# Side chains at an antibody interface with a DUF397 protein

The surface covered by this antibody Fv consisted of a long loop and a small helical patch on a DUF397 domain-containing protein from Streptomycetaceae. All structures and binding effects described here were computed, and none was measured.

Target: MTIANGIPSDEIAGVTWLKAQASLGAGECVEVASLPGGEVAVRNSRHPEGPALIFTKAELRAFLEGAKSSEFDGIAA

Starting design: VH: EVQLVQSGAEVKKPGSSVKVSCKASGYTIEGSAVHWVRQAPGQSLEWIGYILPYNGETDYNQKFKNRATLTVDNPTNTAYMELSSLRSEDTAFYYCVNFYDDDLYWGQGTLVTVSS VL: DIQLTQSPSTLSASVGDRVTITCRASESISRLGINYLTWFQQKPGKAPKLLMYAADNLQSGVPSRFSGSGSGTEFTLTISSLQPDDFATYYCQQALNLRWSFGQGTKVEVK

This is the structural model for those sequences.
């Protein structure tokens, strides 16, 4: 079965959702998981039954590189 | 109940190694870093390092980099800290610490005593 | 590595006193509006207990007489009216980039 964008996050079986320690005490964070097929899922921890977005590893790498380079910092300010 | 349970106290001779276990109950350890911290009796807290359970990545305090080894066995939900070439200065309480559900959980501590 | 220095190292106080403990970092531990500074309380024979996170947020179940402030390199823990249960050792801790450091501790003891 293909895991597609908008899949309910709780329907994705057998994955571990990762959360940054910077979220300590906030209760609200971005969570990420590796999928068996090699793609990546992203969800909002406030909505664990809500939709997940599915990305290729290449898309996630580009996002992480941009974040590490501070390209997105202004959106979080 | 969410908790971290560590292995029991150890008495070791100088030059030997010790391996302390840290088992998570009530949750899956894999979701975030497991840190190890020690405290010699009457002294301050000292960070040893962390492991990311999902991929095994580690980072260490430079002081311990050549003597400490952190591992995780995800199927048994257990983290381990091994310290080699023990000296009397390594006598301390050793703690595992894991972030879960917006809180930091500490193990109960494991006393390691190094004496001849 | 980032060094944390607490002052004072030992503090003698009476019940009802206002107590202030400072923590100075060797470089900024603030990034994107997050202060990577945690306060712990420790009593003899016990593991440390989380008091404050992100410098000024009170952990659930911690009495409101505890408060925190600061950013960048200077941080403060305040106990507005010291209670018998508050005689303990207090540690600041930083977690920037998952590399932890602890202050040397401040022992709050009965005057």
């Amino acid at each position: 079965m293909t895991i597609a964008n908008g899949i309910p996050s709780d329907e994705i079986a057998g994955v571990t959702w990762l959360k940054a320690q910077a979220s300590l005490g906030a209760g609200e964070c971005v969570e990420v998981a590796s999928l068996p097929g090699g793609e990546v899922a992203v969800r909002n921890s406030r909505h664990p039954e809500g939709p997940a977005l599915i990305f290729t590893k290449a898309e996630l790498r580009a996002f992480l590189e941009g974040a590490k380079s501070s390209e997105f910092d202004g959106i979080a300010a | 109940e969410v908790q971290l349970v560590q292995s029991g106290a150890e008495v070791k001779k100088p030059g030997s190694s010790v391996k302390v276990s840290c088992k998570a109950s009530g949750y899956t350890i894999e979701g975030s870093a497991v840190h190890w911290v020690r405290q010699a009796p009457g002294q301050s807290l000292e960070w040893i390092g962390y492991i990311l359970p999902y991929n095994g990545e580690t980072d260490y305090n430079q002081k311990f980099k050549n003597r400490a080894t952190l591992t995780v066995d995800n199927p048994t939900n257990t983290a381990y800290m091994e310290l080699s070439s023990l000296r009397s200065e390594d006598t301390a309480f050793y703690y595992c610490v894991n972030f879960y559900d917006d809180d930091l959980y500490w193990g109960q501590g494991t006393l390691v005593t190094v004496s001849s | 590595d980032i060094q944390l220095t607490q002052s004072p190292s030992t503090l003698s106080a009476s019940v009802g006193d206002r107590v202030t403990i400072t923590c100075r970092a060797s470089e900024s531990i603030s990034r994107l509006g997050i202060n990577y500074l945690t306060w712990f309380q420790q009593k003899p024979g016990k593991a440390p207990k989380l008091l404050m996170y992100a410098a000024d947020n009170l952990q659930s179940g911690v009495p409101s007489r505890f408060s925190g402030s600061g950013s960048g390199t200077e941080f403060t823990l305040t106990i507005s009216s010291l209670q018998p249960d508050d005689f303990a050792t207090y540690y600041c801790q930083q977690a920037l980039n998952l590399r932890w450091s602890f202050g040397q501790g401040t022992k709050v003891e009965v005057k």

Residues are numbered sequentially along each chain, without an antibody numbering scheme. Binder residues are labeled heavy or light. Each mutant was built on, and compared with, the best design so far, called the working design.

## The target loop, CDR-L1 and CDR-H3

Heavy Asp103Glu, heavy Leu104Ile and light Tyr36Arg yielded a binder predicted to grip the target about as firmly as the starting design. Light Arg36 kept the tyrosine's contact with target Ala22 and added a hydrogen bond to its backbone, while light Trp100 engaged target Gln21. However, heavy Ile104 only grazed target Leu24, against which the leucine had packed, and heavy position 103 stayed marginal. Gains and losses may have canceled, and the replacements were dropped.

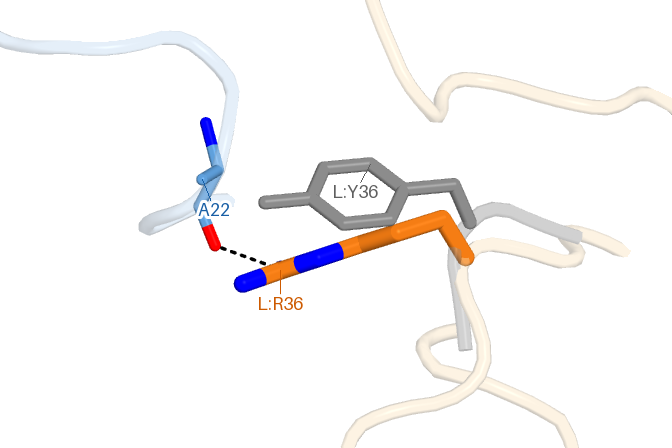
Light Tyr36Arg beside target Ala22, with the old side chain in gray, the new one in orange and the target in blue. Here and below, any dashes link polar atoms that lie close in one sampled model; some don't hold up in repeat predictions, and the text doesn't count them.

When light Ile29Leu was modeled, the complex was stabilized, and this mutant became the working design. Neither side chain made steady contact with the target. Elsewhere, heavy Ser32 gained a hydrogen bond to the backbone of target Lys19, and light Trp100 packed against and hydrogen-bonded to target Gln21. The benefit was presumably indirect, perhaps through a shift in how CDR-L1 sat.

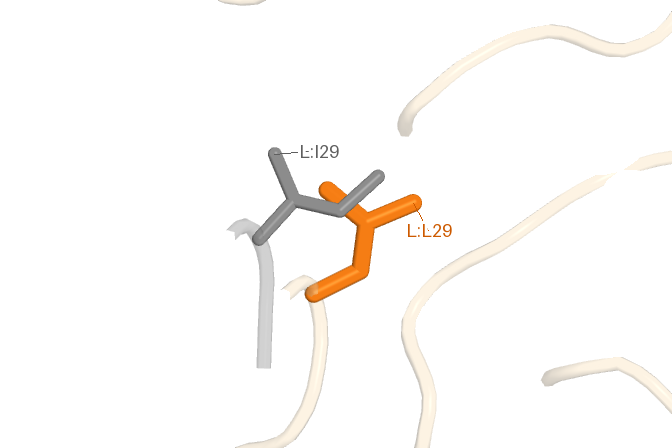
Light Ile29Leu, with no target residue close enough to be drawn.

Heavy Asp102Leu, in CDR-H3, was predicted to reduce affinity and was set aside. In the working design, the aspartate lay against target Gly25, and their backbones shared a hydrogen bond. Leucine traded these for contact with target Gly27, and the heavy Ser32 bond to target Lys19 disappeared. A greasier side chain was apparently not enough to improve this site.

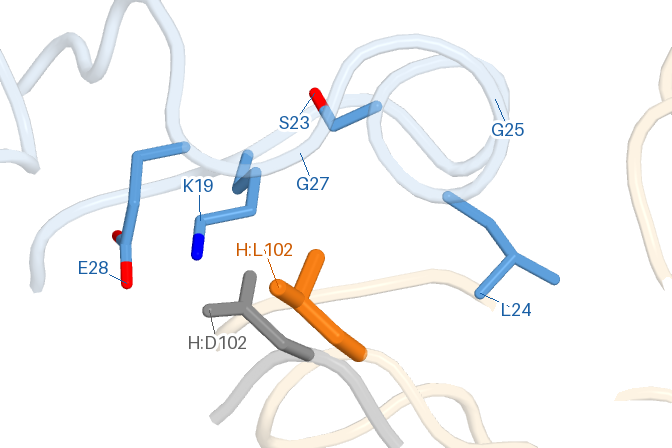
Heavy Asp102Leu among target Lys19, Ser23, Leu24, Gly25, Gly27 and Glu28.

## The helical patch and the edges of the site

With light Leu32Ala, the binder fell far below the working design in predicted binding and was discarded. This CDR-L1 leucine had rested against Asp73 in the target's helix. With alanine, no reliable bound arrangement emerged, suggesting that a methyl group was too short to supply the same support.

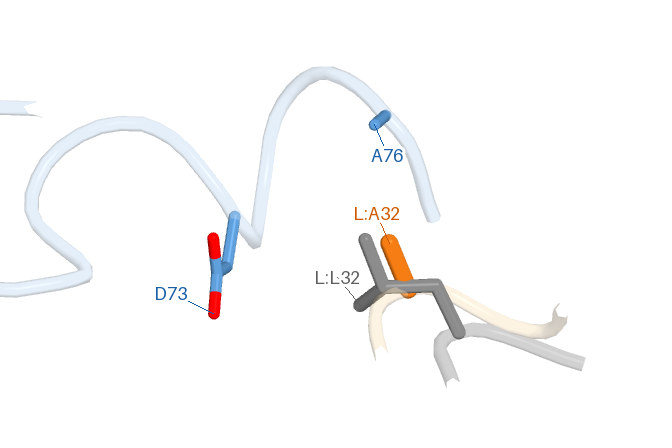
Light Leu32Ala near target Asp73 and Ala76.

Engineering in heavy Glu57Val and heavy Asp103Tyr gave the target an essentially unchanged partner in the prediction, so neither was kept. Heavy position 57, in CDR-H2, had no lasting target contact with either residue. Heavy Tyr103, like the aspartate, merely brushed target Leu24.

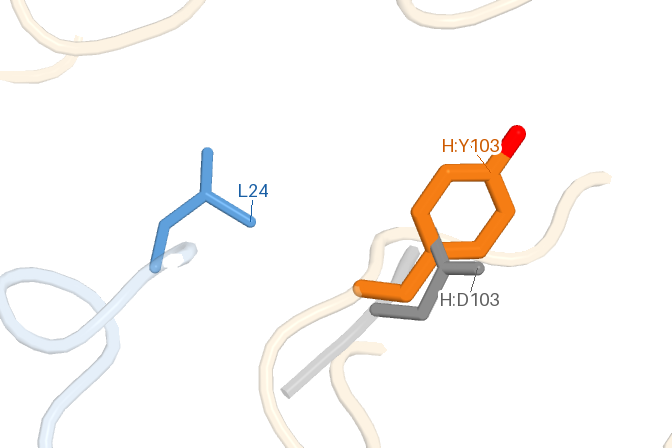
Heavy Asp103Tyr beside target Leu24.

Heavy Glu30Ile with light Leu32Ile produced a binder predicted to hold the target far less firmly, and the pair was rejected. The glutamate had packed against and hydrogen-bonded to target Thr16, while the leucine had met target Asp73. Isoleucine cannot make that side-chain bond, and its branching near the backbone alters packing. The mutant could not be placed confidently on the target, however, and neither replacement could be blamed individually.

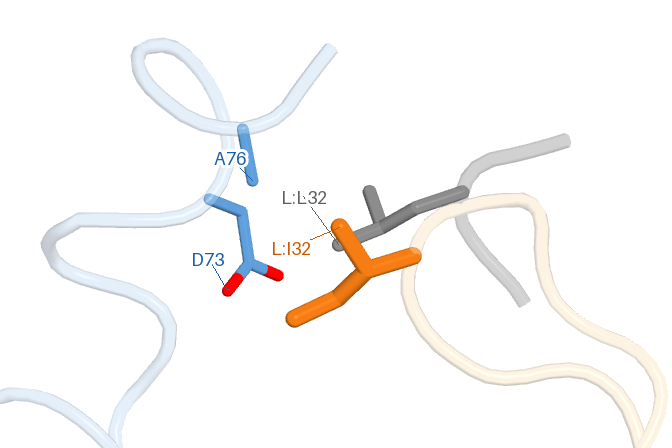
Light Leu32Ile near target Asp73 and Ala76.

Modeling heavy Asp103Tyr alone left the complex about as stable as before, and the working design stood. The ring again only skimmed target Leu24. Exchanging a charge for an aromatic group seemed to matter little so far toward the rim.

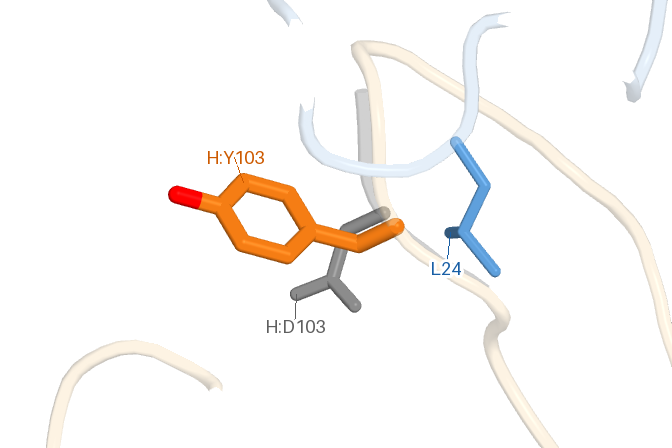
Heavy Asp103Tyr next to target Leu24.

## The heavy and light CDRs around the target loop

Together, heavy Glu30Leu, heavy Asp102Phe and light Ala95Tyr were predicted to enhance affinity greatly, and all were carried forward. Where the aspartate had packed only against target Gly25, heavy Phe102 spread across target Lys19, Ser23, Gly27, Glu28 and Cys29, retaining the backbone bond to Gly25. A flat ring can cover both exposed backbone and the carbon stems of charged residues.

In CDR-L3, light Ala95 had hardly reached target Gln21. The tyrosine packed against target Gln21 and Leu24, and both it and light Asn97 formed backbone-mediated hydrogen bonds with Gln21. Heavy Leu30 still touched target Thr16 without the glutamate's hydrogen bond, and the heavy Ser32 bond and light Trp100 packing were also lost. Broader aromatic coverage plausibly outweighed these losses, although no single replacement could be credited.

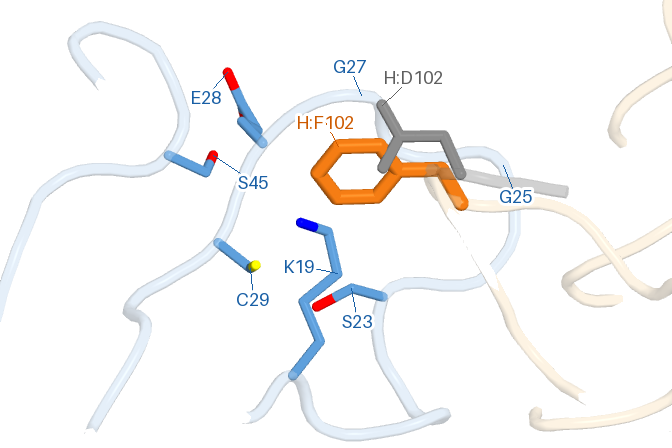
Heavy Asp102Phe among target Lys19, Ser23, Gly25, Gly27, Glu28, Cys29 and Ser45.

On assessment, light Leu32Gly badly underperformed the working design in predicted binding and was not retained. Glycine, having no side chain, lost the contact with target Asp73 and may also have loosened CDR-L1. As with alanine, the result suggested that this position needed bulk to reach the helix.

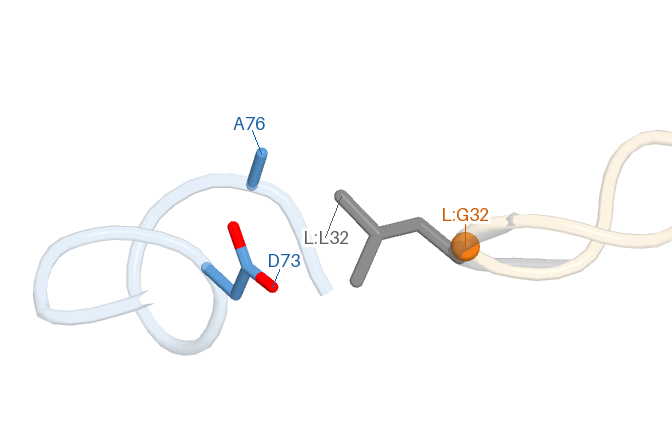
Light Leu32Gly near target Asp73 and Ala76.

Introducing heavy His35Phe and light Tyr95Phe made the binder a looser predicted partner, so both were dropped. Heavy Phe35 packed against target Gln21, which the histidine had scarcely touched, and light Phe95 contacted target Gln21 and Ala22 instead of Gln21 and Leu24. The hydrogen bonds to Gln21 from light residues 95, 97 and 100 vanished, as did heavy Phe99's contact with target Ser23. Purely nonpolar rings probably suited the glutamine's amide poorly.

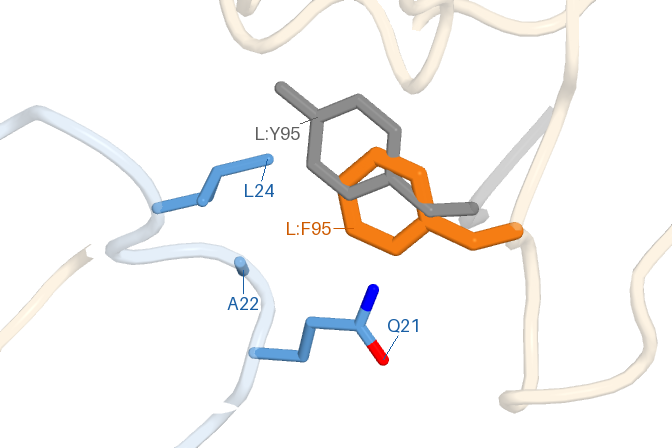
Light Tyr95Phe beside target Gln21, Ala22 and Leu24.

## CDR-H3 and its partners along the loop

Heavy Phe102Thr and heavy Leu104Glu gave a much weaker predicted grip and were discarded. Threonine preserved the backbone bond to target Gly25 but packed only against target Gly25 and Ala26. Charged heavy Glu104 made little contact with hydrophobic target Leu24, a natural partner for the former leucine. Light Tyr95 let go of target Gln21, and heavy Phe99 of target Ala20. A new backbone-mediated bond between heavy Asp101 and target Lys19 apparently could not compensate.

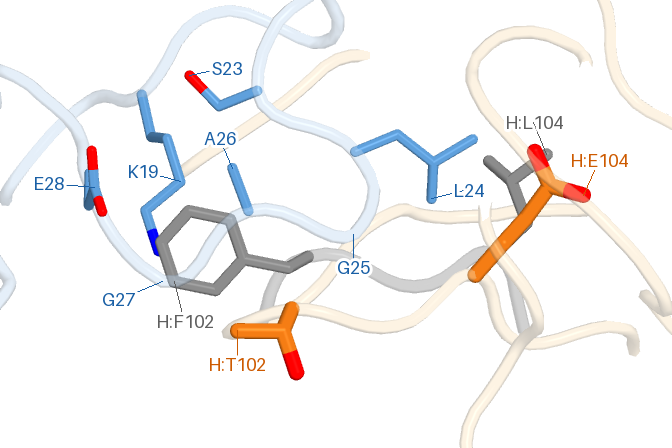
Heavy Phe102Thr and Leu104Glu along target Lys19 and Ser23 through Glu28.

When heavy Phe102Asp and light Tyr36Phe were modeled, the complex was strongly destabilized, and the working design remained. The aspartate formed a salt bridge with target Lys19 and a hydrogen bond to the Gly27 backbone, and heavy Ser32 regained its bond to Lys19. Light Phe36 still rested against target Ala22. The lost ring contacts with target Ser23, Glu28 and Cys29 were the likelier cause, since exposed polar bonds compete with water, though the missing tyrosine hydroxyl may have contributed.

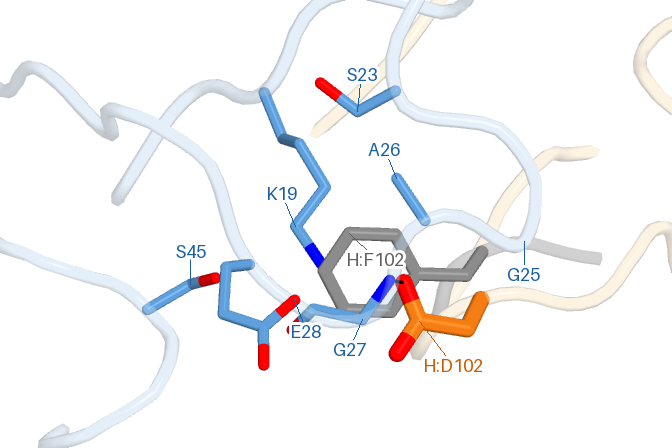
Heavy Phe102Asp among target Lys19, Ser23, Gly25 through Glu28 and Ser45.

The combination of heavy Phe102Met, light Tyr36Asp and light Tyr53Asp sharply reduced predicted affinity and was rejected. It stripped aromatic rings from the target loop, including light Tyr36 at target Ala22 and the framework residue light Tyr53, which had covered target Leu24 and Gly25 and bonded to the Gly25 backbone. Short, charged aspartates would be poor substitutes there, but no dependable model of the complex was available to confirm this.

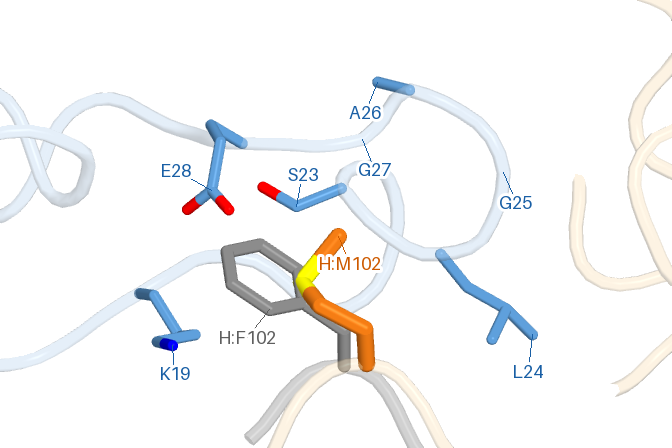
Heavy Phe102Met along target Lys19 and Ser23 through Glu28.

## CDR-H1 with the other binding loops

The mutant carrying heavy Gly31Val, Phe99Leu and Phe102Thr performed far worse than the working design in predicted binding and was set aside. Heavy Val31 kept the glycine's backbone bond to target Lys19. Heavy Leu99 held target Lys19, Gln21 and Leu24 but lost Ala20 and Ser23, while heavy Thr102 contacted only target Gly25. Heavy Asp101 bonded to target Lys19 and light Tyr95 reached target Ala22, yet the shrunken CDR-H3 surface probably mattered more.

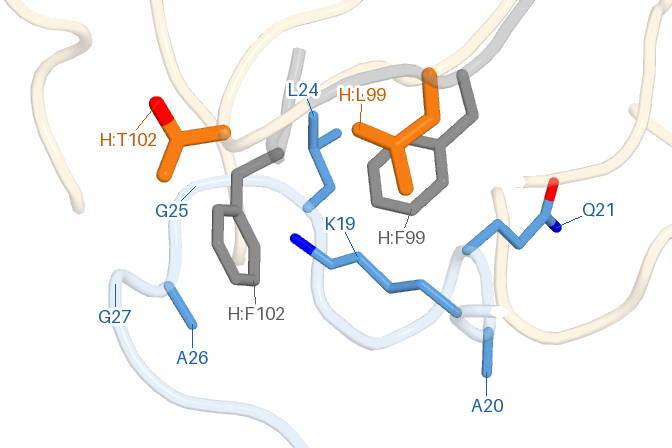
Heavy Phe102Thr and Phe99Leu near target Lys19 through Gln21 and Leu24 through Gly27.

With heavy Leu30Tyr, heavy Gly31Met and light Tyr95Trp built in, the target was expected to find the binder a far looser partner, and none was kept. Each enlarged a residue already in contact, with target Thr16, Lys19 and Gln21 respectively. Crowding was plausible, but the binding arrangement was too uncertain to locate a cause.

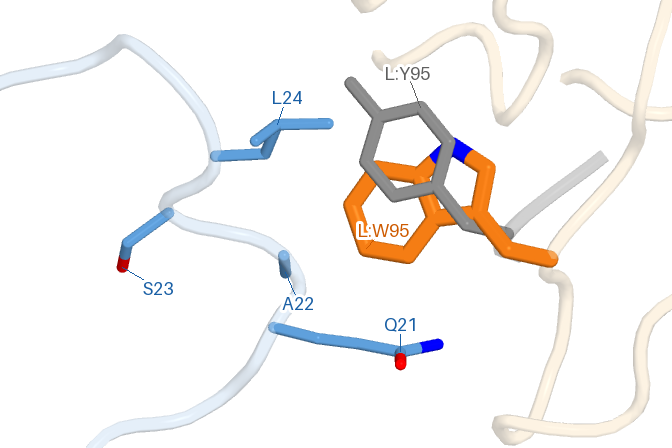
Light Tyr95Trp, laid onto the earlier design's pose, beside target Gln21 through Leu24.

Heavy Ser32Gly and light Leu32Ile yielded a binder predicted to grip more firmly, and it became the working design. The serine had only grazed target Lys19, and glycine made no steady contact. Light Ile32 kept target Asp73 and extended to Ala76 and Ala77, whose methyl groups suit an aliphatic partner. Light Trp100 regained packing against target Gln21, while light Tyr95 lost that residue and heavy Phe99 lost target Ser23. Wider helix coverage may have helped, but the same isoleucine had fared badly alongside heavy Glu30Ile, so its value appeared to depend on context.

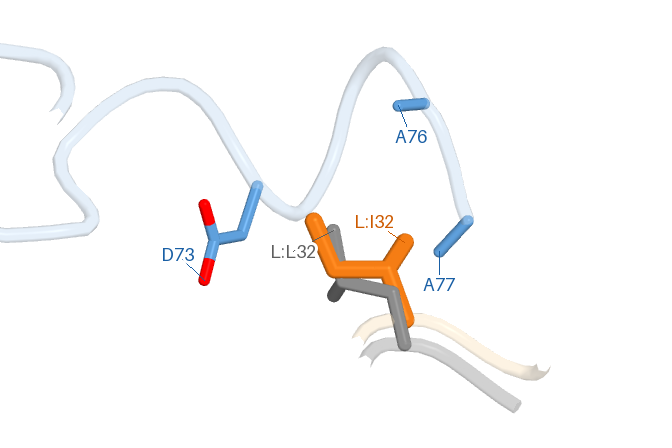
Light Leu32Ile beside target Asp73, Ala76 and Ala77.

## The interface as a whole

That mutant was the best overall, with a confidently modeled interface and far better predicted binding than the start. It carried heavy Glu30Leu, Ser32Gly and Asp102Phe, and light Ile29Leu, Leu32Ile and Ala95Tyr.

Final design: VH: EVQLVQSGAEVKKPGSSVKVSCKASGYTILGGAVHWVRQAPGQSLEWIGYILPYNGETDYNQKFKNRATLTVDNPTNTAYMELSSLRSEDTAFYYCVNFYDFDLYWGQGTLVTVSS VL: DIQLTQSPSTLSASVGDRVTITCRASESLSRIGINYLTWFQQKPGKAPKLLMYAADNLQSGVPSRFSGSGSGTEFTLTISSLQPDDFATYYCQQYLNLRWSFGQGTKVEVK

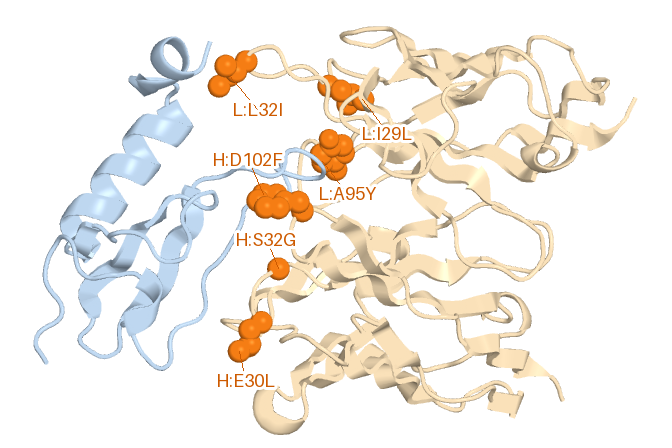
The final complex, with the target in pale blue, the binder in pale orange and side chains that differ from the start as orange spheres.

The predictions favored aromatic coverage of the target loop from Lys19 to Cys29, supplied by phenylalanines at heavy 99 and 102 and tyrosines at light 36, 53 and 95, though most evidence came from combined replacements. Target Leu24 suited hydrophobic company, including heavy Leu104, whereas target Gln21 suited rings that could also hydrogen-bond, such as heavy His35 and light Trp100. The helix called for a substantial aliphatic side chain at light 32. Heavy 57 and 103 appeared tolerant.

The predictions argued against shrinking light 32, trading the loop-facing rings for small or acidic residues, surrounding target Gln21 with purely nonpolar groups, and enlarging several contact residues at once.